The binder covered a surface of large ribosomal subunit protein uL18 formed by the end of a helix, the loop that follows it, and neighbouring strands and loops. The binder was a 122-residue nanobody. All structures and binding outcomes described here were computed rather than measured.

Target sequence: MSVKSPQERLAFRRQRARQSVLGTADRPRLSVRRSQKHMVVQLVDDNTGRTLAYASSHGADTKAGATVAAAKKVGQQIGEKAKALSIAKAVFDRGGRPYHGRVKAVAEGAREAGLQL

Starting nanobody: EVQLVESGGGLVQPGGSLRLSCAASGFTFSTYNMAWYRQAPGKGRELVAGISSGGSTNYADSVKGRFTISRDNAKNTLYLQMNSLRPEDTAVYYCAAIDLSGGPYGPAYIYWGQGTLVTVSS

Backbone model:
Amino acid sequence: MSVKSPQERLAFRRQRARQSVLGTADRPRLSVRRSQKHMVVQLVDDNTGRTLAYASSHGADTKAGATVAAAKKVGQQIGEKAKALSIAKAVFDRGGRPYHGRVKAVAEGAREAGLQL
Amino acid sequence: EVQLVESGGGLVQPGGSLRLSCAASGFTFSTYNMAWYRQAPGKGRELVAGISSGGSTNYADSVKGRFTISRDNAKNTLYLQMNSLRPEDTAVYYCAAIDLSGGPYGPAYIYWGQGTLVTVSS
């Protein structure tokens, strides 16, 4: 049995207490992150620690990579990838961010592609 | 070794019905997501219907309400019931087995069958 550091355990508890988001293979966690002005989304199975699918705004103009329009496109892409893998539902993980703007755009794009959030 | 063998294709008139089967072996069928894809001549391969290991389904808009995907985990068999067939449903239909454990090349891997031809023509 392995033990995480006190800092890692505290961070995990605080995130769980506020959002309580864990994914499985059948209902993975749709994780949304910003990385250097890009939107990155993943479908994650927390039981295995594996990323099942990935989409990002890379390949767009650098300044356009973190816009609401780019976020919605990324949401559509991850939703289409989920459908291609016969993943019908996910649990949305906004990473502690409010549900609006770019974060909302990812969720709306994924729903438009048919992913149940 | 993963093997997927489709059957049930054939020639049918518009408005008719067909039932496709996919016999699967070489993996633990009940733990895989499964799907039917199709490819019309000169077009790309497209998703028709998917079913998760837990039984959740999804469908392409063009077939929703007409096609039903199902699985029988005891028989390691995937099915596609196709009703109200149209000429635009003419394609080779492929069974797909989806390995969500992934591989060295990506987050997931899809195994394909050889396909079964469905022709809808009067």
């Amino acid at each position: 049995m392995s033990v995480k550091s006190p800092q890692e355990r505290l961070a995990f508890r605080r995130q769980r207490a506020r959002q309580s988001v864990l994914g499985t293979a059948d209902r993975p966690r749709l994780s949304v992150r910003r990385s250097q002005k890009h939107m990155v989304v993943q479908l994650v199975d927390d039981n295995t620690g594996r990323t099942l699918a990935y989409a990002s705004s890379h390949g767009a103009d650098t300044k356009a990579g973190a816009t609401v329009a780019a976020a919605k496109k990324v949401g559509q892409q991850i939703g289409e990838k989920a459908k291609a893998l016969s993943i019908a539902k996910a649990v949305f993980d906004r990473g502690g961010r409010p549900y609006h703007g770019r974060v909302k755009a990812v969720a709306e794009g994924a729903r438009e592609a048919g992913l149940q959030l | 070794e993963v093997q997927l063998v489709e059957s049930g294709g054939g020639l049918v008139q518009p408005g008719g019905s067909l039932r496709l089967s996919c016999a699967a072996s070489g993996f633990t069928f009940s733990t895989y997501n499964m799907a039917w894809y199709r490819q019309a001549p000169g077009k790309g391969r497209e998703l028709v219907a998917g079913i998760s290991s837990g039984g959740s389904t999804n469908y392409a808009d063009s077939v929703k309400g007409r096609f039903t995907i199902s699985r029988d985990n005891a028989k390691n068999t995937l099915y596609l019931q196709m009703n109200s067939l149209r000429p635009e449903d003419t394609a080779v239909y492929y069974c797909a087995a989806i390995d969500l454990s992934g591989g060295p090349y990506g987050p997931a891997y899809i195994y394909w069958g050889q396909g079964t031809l469905v022709t809808v023509s009067s």

Residues are numbered sequentially along each chain, not by an antibody scheme. In the starting model, the binder's Asn33 and Met34 (CDR1) and Tyr37 (framework) hydrogen-bonded to the target segment from Ala84 to Ser86. Framework Leu47 lay against target Lys83, and Ser52 (CDR2) hydrogen-bonded to target Asp26. In CDR3, Ile98, Leu100 and Ala108 gathered around target Leu85, while the Ser101 backbone bonded to target Arg50. Each mutant was built from the best design so far, the incumbent, and compared with it.

## Mutant 1: Leu100→Met

The binder's Leu100, which rested against target Leu85, was replaced with methionine. Benchmarked against the incumbent, the mutant ranked far lower for predicted binding and was dropped. It could not be placed reliably on the target, but a branched leucine may fit this hydrophobic spot better than a longer, more flexible chain.

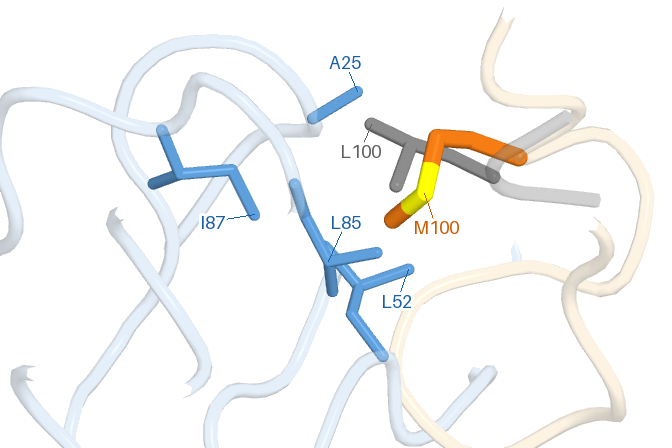
Leu100→Met laid onto the incumbent's pose, with the old side chain gray, the new one orange, and target Ala25, Leu52, Leu85 and Ile87 blue. Only one of the repeated predictions is pictured each time, with dashes for its possible hydrogen bonds; a bond that most other predictions lack is treated as absent in the text.

## Mutant 2: Ile98→Leu, Gly103→Tyr, Ala108→Val

Three CDR3 residues changed: Ile98 and Ala108 had both touched target Leu85, whereas Gly103 had no stable partner. In the prediction, the combination seemed to diminish affinity greatly, and the incumbent stayed. No dependable binding geometry emerged. Disturbed packing around Leu85 was plausible, although this mutant did not separate the three effects.

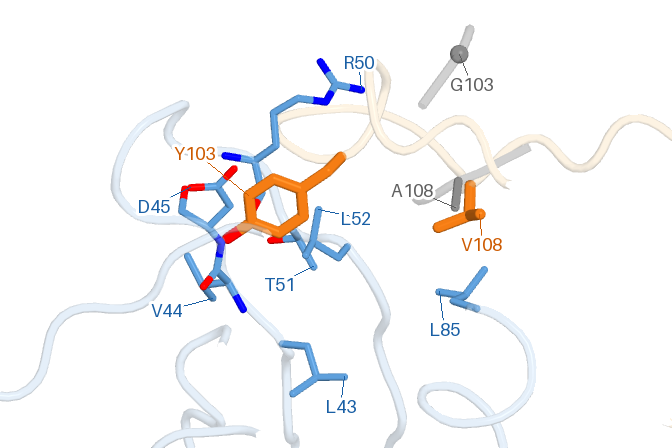
Gly103→Tyr and Ala108→Val overlaid on the incumbent's pose, near target Asp45, Arg50, Leu52 and Leu85.

## Mutant 3: Asn58→Gln

Asn58 in CDR2 only grazed target Lys83 and Ser86. What Asn58→Gln produced was much weaker predicted binding, and it was not kept. The modelled complex was uncertain, and such slight original contacts did not explain the cost of one extra methylene group.

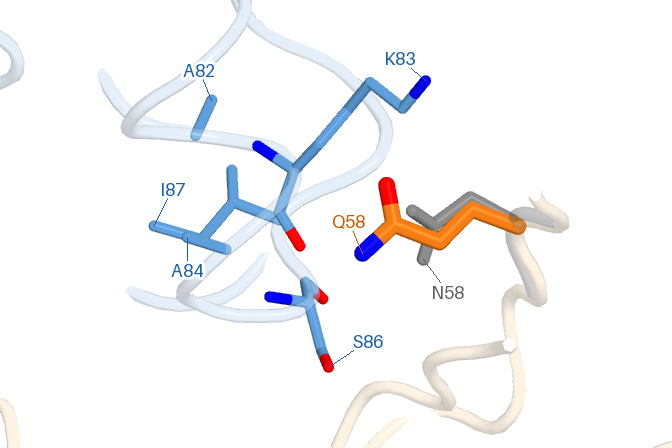
Asn58→Gln superimposed on the incumbent's pose, beside target Lys83 and Ser86.

## Mutant 4: Pro107→Tyr

Pro107 in CDR3 made marginal contact with target Thr51. The Pro107→Tyr replacement was roughly neutral with respect to predicted affinity, so proline remained. The tyrosine merely brushed target Leu52 and Tyr54, probably burying too little of its ring to matter.

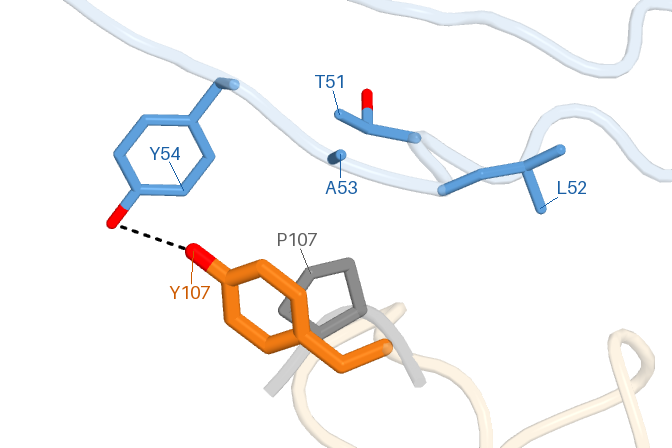
Pro107→Tyr with target Thr51, Leu52, Ala53 and Tyr54.

## Mutant 5: Asn33→Glu, Gly103→Gln, Pro107→Ser

The binder's Asn33 hydrogen-bonded to the backbone of target Leu85 and Ser86 and lay against the latter. In CDR3, Gly103 had no lasting contact and Pro107 scarcely reached target Thr51. Against the incumbent, this mutant ranked far lower for computed binding and was set aside. Its position on the target was unresolved. Glutamate cannot donate hydrogen bonds as asparagine does, which may have contributed, but that replacement was not tested alone.

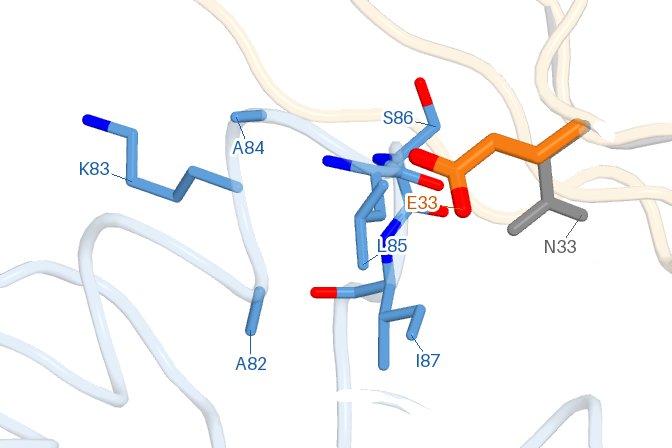
Asn33→Glu laid onto the incumbent's pose, alongside target Ala84, Leu85 and Ser86.

## Mutant 6: Tyr59→Glu

Tyr59 in CDR2 lay just within reach of target Lys83. Tyr59→Glu seemed to leave predicted affinity essentially intact, and the incumbent was retained. The glutamate found no consistent partner on the target, suggesting that this side chain contributed little to the interface.

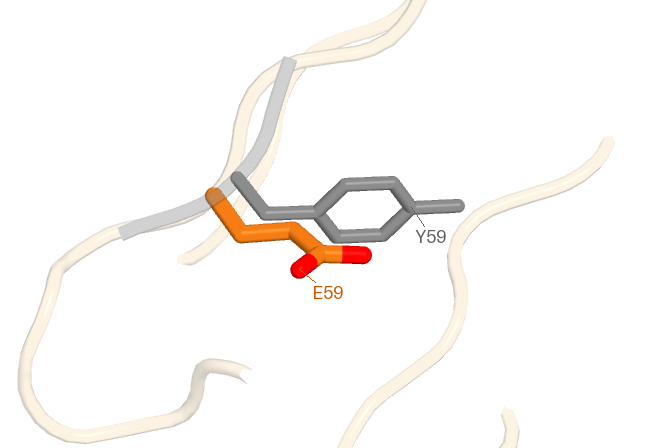
Tyr59→Glu, with no target residue near enough to be drawn.

## Mutant 7: Ile98→Leu

The binder's Ile98, which packed against target Leu85, was exchanged for its isomer, this time alone. What Ile98→Leu produced was far weaker modelled binding, so isoleucine stayed. No trustworthy complex was obtained. Because the two residues match in size and hydrophobicity, the position probably depended on exact shape. This replacement could by itself have accounted for the loss in mutant 2.

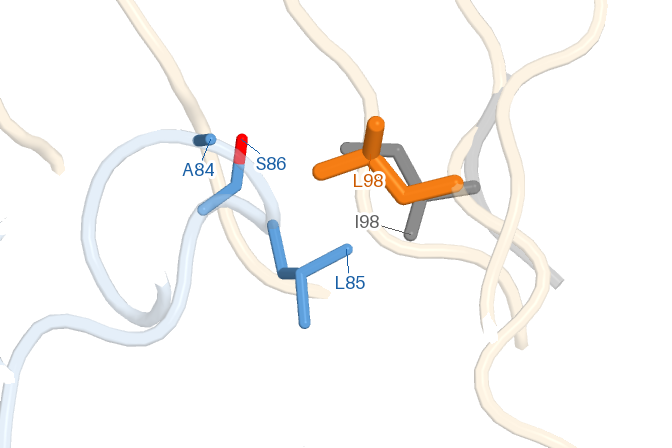
Ile98→Leu overlaid on the incumbent's pose, with target Ala84, Leu85 and Ser86.

## Mutant 8: Ser101→Tyr

Ser101 in CDR3 engaged the target only through a backbone hydrogen bond to Arg50. The Ser101→Tyr replacement enhanced predicted affinity for the target, and this mutant became the incumbent.

Tyr101 kept the backbone bond, added a hydrogen bond to target Asp45, and packed against target Asp45, Thr48, Arg50 and Leu52. Tyrosine probably suited this mixed surface because its ring can cover leucine and the aliphatic part of arginine while its hydroxyl can donate to a carboxylate.

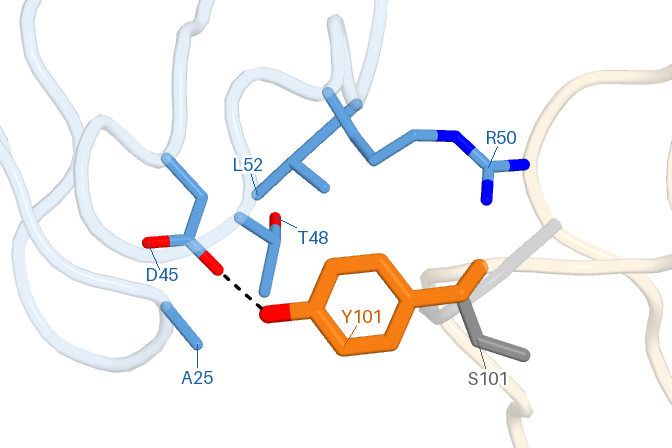
Ser101→Tyr among target Asp45, Thr48, Arg50 and Leu52.

## Mutant 9: Ser52→Leu

The binder's Ser52 formed a hydrogen bond with target Asp26. Compared with the incumbent, the Ser52→Leu mutant ranked far lower for predicted binding and was discarded. Its contacts could not be established. Leucine lacks a hydroxyl and would bring nonpolar bulk next to a charged group, either of which might explain the loss.

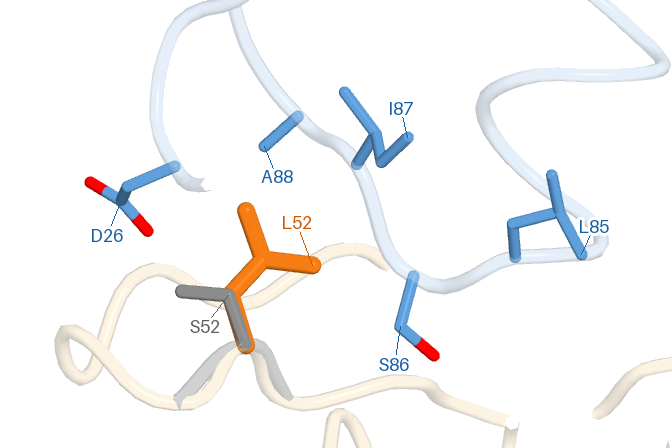
Ser52→Leu superimposed on the incumbent's pose, near target Asp26, Ser86 and Ala88.

## Mutant 10: Asn33→Leu, Asn58→Lys, Ile98→Leu

On the binder, Asn33 bonded to the backbone of target Leu85 and Ser86, Asn58 skimmed target Lys83 and Ser86, and Ile98 leaned on target Leu85. Together, the replacements seemed to diminish computed affinity sharply, and none was kept. The model gave no reliable arrangement. Ile98→Leu had already been costly alone, so little could be inferred about the other two.

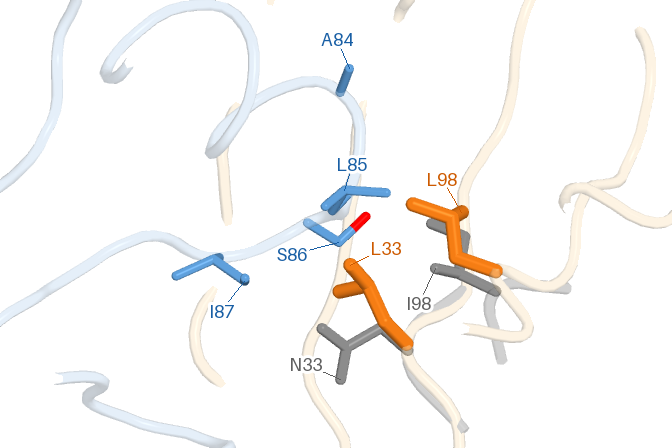
Asn33→Leu and Ile98→Leu laid onto the incumbent's pose, with target Ala84 through Ile87.

## Mutant 11: Ser52→Leu, Gly54→Thr, Tyr101→Ser

In CDR2, Ser52 bonded to target Asp26 and Gly54 lightly touched it, while Tyr101 in CDR3 covered the patch around target Asp45 and Arg50. What the three replacements produced was much weaker predicted binding, leaving the incumbent in place. No credible pose resulted. The loss was consistent with repeating the unfavorable Ser52→Leu and undoing the gain of mutant 8; the threonine's share was unknown.

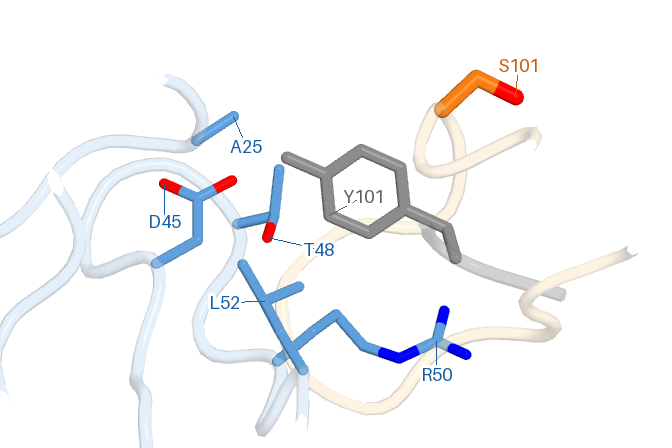
Tyr101→Ser overlaid on the incumbent's pose, with target Asp45, Thr48, Arg50 and Leu52.

## Mutant 12: Asn58→Asp, Leu100→Asn, Tyr101→His

The binder's Asn58 sat at the fringe of target Lys83 and Ser86. Its Leu100 now contacted target Leu52 as well as Leu85, and its Tyr101 bonded to target Asp45 and covered the adjoining residues. The triple replacement greatly reduced predicted affinity and was rejected. New contacts could not be assigned with confidence. Smaller, more polar residues at positions 100 and 101 may have weakened hydrophobic packing, though the change at 58 could also have mattered.

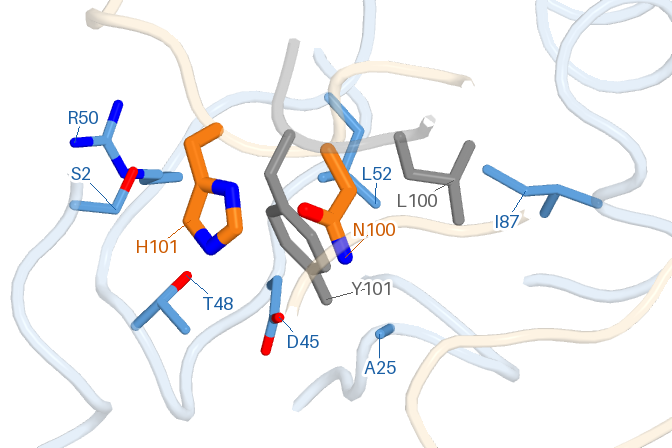
Tyr101→His and Leu100→Asn near target Ala25, Asp45, Arg50 and Leu52.

## Mutant 13: Gly54→Ile

Gly54 in CDR2 made only glancing contact with target Asp26. Benchmarked against the incumbent, the Gly54→Ile mutant ranked far lower for modelled binding, and glycine was retained. The mutant's placement was uncertain. The loop may need a backbone conformation that favors glycine, or there may be no room for a branched side chain beside Asp26.

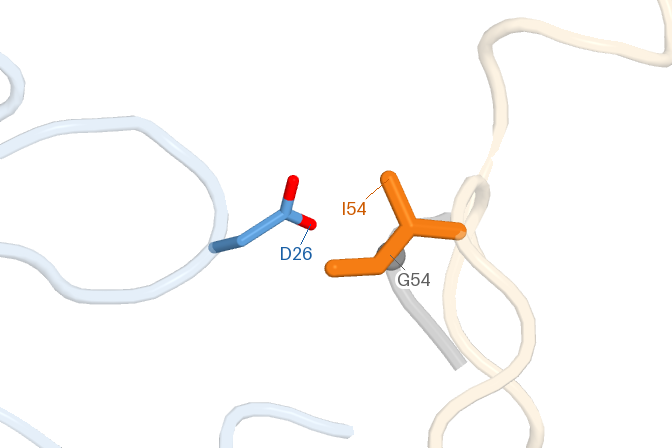
Gly54→Ile beside target Asp26.

## Mutant 14: Tyr59→Arg, Ile98→Val, Ile110→Glu

The binder's Ile98 packed against target Leu85, while its Tyr59 and Ile110 just reached target Lys83 and Ala84, respectively. The set seemed to diminish predicted affinity severely and was not carried forward. No convincing complex formed in the model. Valine keeps isoleucine's branching but is one carbon smaller, so it may have left a gap; the two new charges were also possible causes.

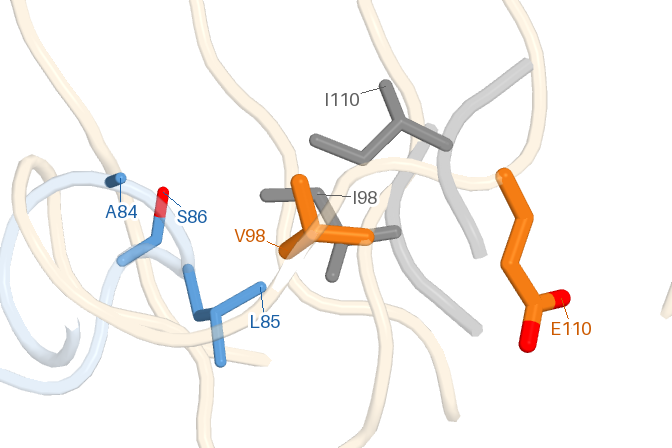
Ile98→Val and Ile110→Glu superimposed on the incumbent's pose, with target Ala84, Leu85 and Ser86.

## Mutant 15: Ala108→Pro

Ala108 in CDR3 rested on target Leu85. What Ala108→Pro produced was tighter predicted binding, and the mutant, which also carried Tyr101, became the incumbent.

Pro108 maintained the contact with target Leu85 and extended to target Leu52. Its nonpolar ring probably filled the space between the two leucines more completely than a methyl group. Proline also restricts the backbone, which may have helped hold the loop in its bound shape.

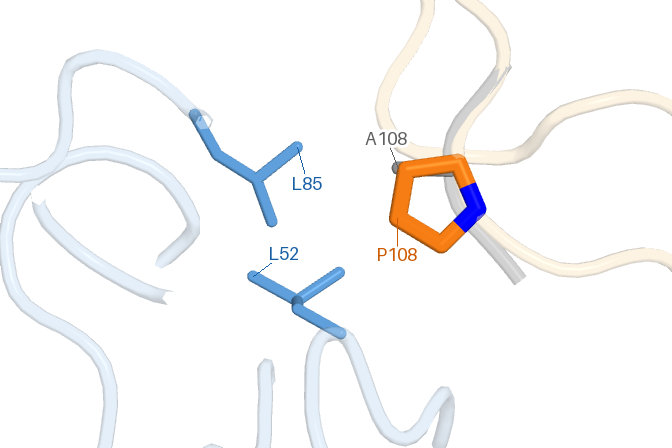
Ala108→Pro with target Leu52 and Leu85.

## Mutant 16: Gly50→Gln

The binder's Gly50, in CDR2, was in faint contact with target Ser86. The Gly50→Gln replacement strongly reduced computed affinity and was abandoned. The model did not settle on a binding mode. Glycine may have provided clearance for the target loop, which a side chain would obstruct.

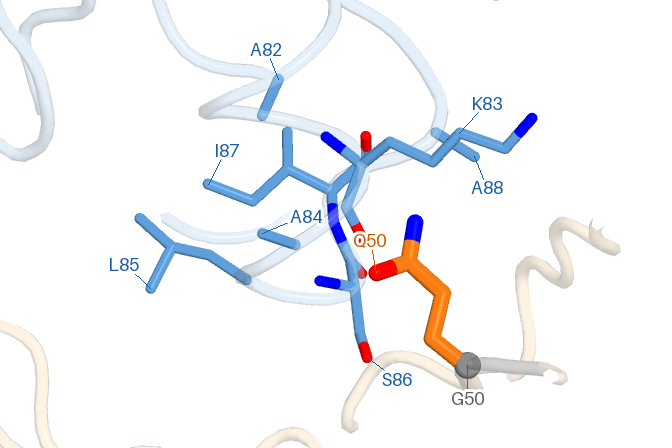
Gly50→Gln laid onto the incumbent's pose, alongside target Ala82 through Ala88.

## Mutant 17: Ser56→Asp, Pro107→Gly, Tyr109→Gln

Ser56 in CDR2 hydrogen-bonded to target Lys89, whereas Pro107 and Tyr109 in CDR3 had no persistent target contacts in the incumbent. The mutant ranked higher than the incumbent for predicted binding, and all three replacements were carried forward.

Asp56 packed against target Lys89 and formed a salt bridge with it, although it also lay near the like charge of target Asp26. Gly107 and Gln109 still had no steady partners. Elsewhere, the binder's Tyr101 regained packing against target Asp45, and its Gly103 lost a backbone hydrogen bond that the previous incumbent had made to target Arg50. The salt bridge was a plausible contributor, but no mutant separated it from the CDR3 changes.

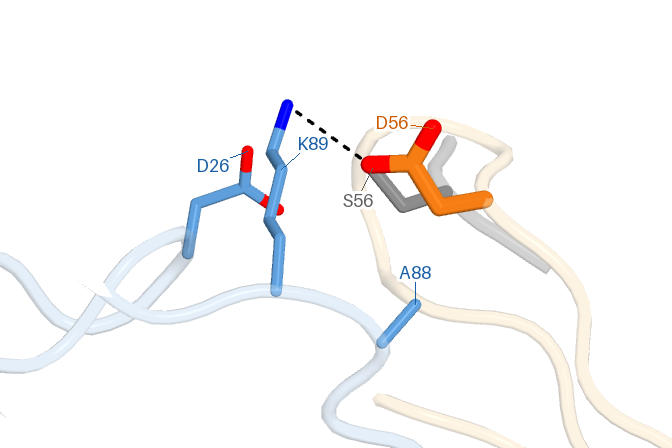
Ser56→Asp with target Asp26, Ala88 and Lys89.

## Mutant 18: Gly50→Ala, Tyr101→Leu, Gly106→Glu

The binder's Gly50 and Gly106 grazed target Ser86 and Arg50, respectively. Its Tyr101 hydrogen-bonded to target Asp45 and lay across Asp45, Arg50 and Leu52. These replacements seemed to diminish modelled affinity greatly, and the incumbent stood. No reliable geometry was available. Leucine could not have preserved the tyrosine's hydrogen bond, but losing either glycine might also have hurt.

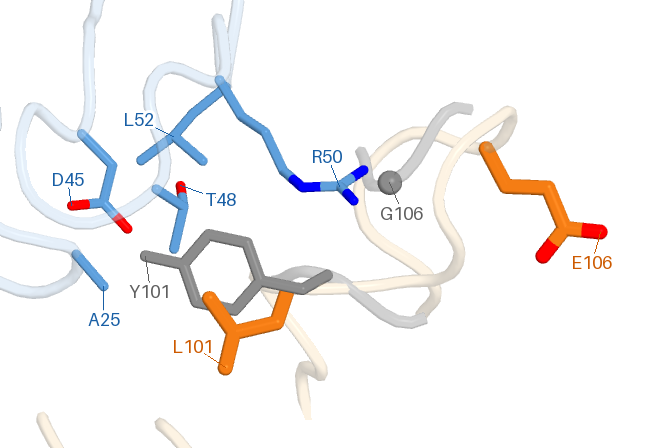
Tyr101→Leu and Gly106→Glu near target Asp45, Thr48, Arg50 and Leu52.

## Mutant 19: Gly50→His, Ile98→Trp, Tyr105→Glu

The binder's Ile98 sat against target Leu85, while its Gly50 and Tyr105 lightly met target Ser86 and Arg50, respectively. What this combination produced was far weaker predicted binding, and it was not adopted. The complex was poorly defined. Large rings at two positions already sensitive to replacement may have crowded the interface, although the individual effects were not resolved.

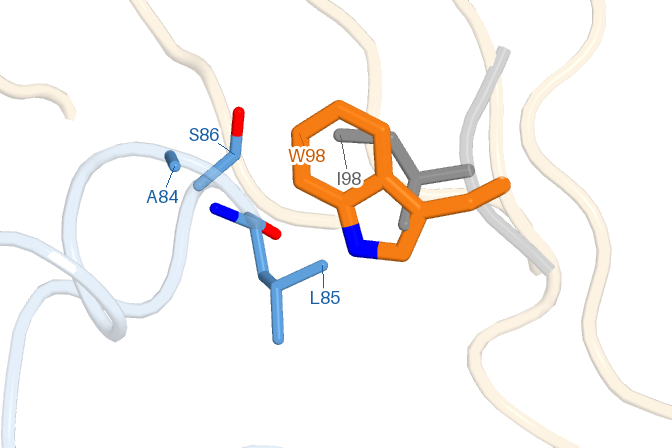
Ile98→Trp overlaid on the incumbent's pose, with target Ala84, Leu85 and Ser86.

## The resulting design and the target's preferences

The best design of the series was mutant 17, which differed from the start by Ser56→Asp, Ser101→Tyr, Pro107→Gly, Ala108→Pro and Tyr109→Gln. It ranked far above the starting nanobody for predicted binding, and its interface was modelled with moderate confidence.

Final nanobody: EVQLVESGGGLVQPGGSLRLSCAASGFTFSTYNMAWYRQAPGKGRELVAGISSGGDTNYADSVKGRFTISRDNAKNTLYLQMNSLRPEDTAVYYCAAIDLYGGPYGGPQIYWGQGTLVTVSS

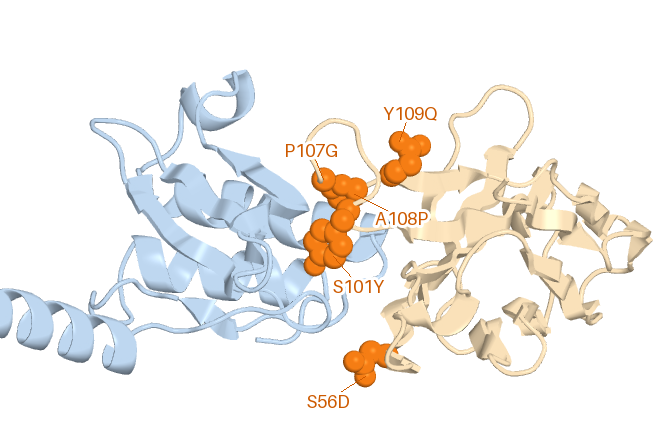
The whole final complex, with the target pale blue, the binder pale orange, and side chains that differ from the start as orange spheres.

The predictions favored a closely fitted hydrophobic cluster around target Leu85, supplied by the binder's Ile98, Leu100 and Pro108, with the last two also reaching target Leu52. Beside it, they favored tyrosine at binder position 101, offering a ring to target Arg50 and Leu52 and a hydrogen bond to Asp45. The best design also retained the hydrogen bonds from its Asn33, Met34 and Tyr37 to the target's Ala84–Ser86 segment, while its Leu47, Asn58 and Tyr59 backbone engaged target Lys83. An aspartate at binder position 56, facing target Lys89, was favored as part of a triple replacement.

The predictions argued against bulk at the binder's Gly50, Ser52 and Gly54, and against even conservative replacements of its Asn58, Ile98 and Leu100. Binder positions 59 and 107 tolerated the single replacements tried, but sparse contact did not generally make a position safe to change. Overall, the models favored keeping the small CDR2 residues and the fit around target Leu85, while extending CDR3 packing onto the neighbouring strands.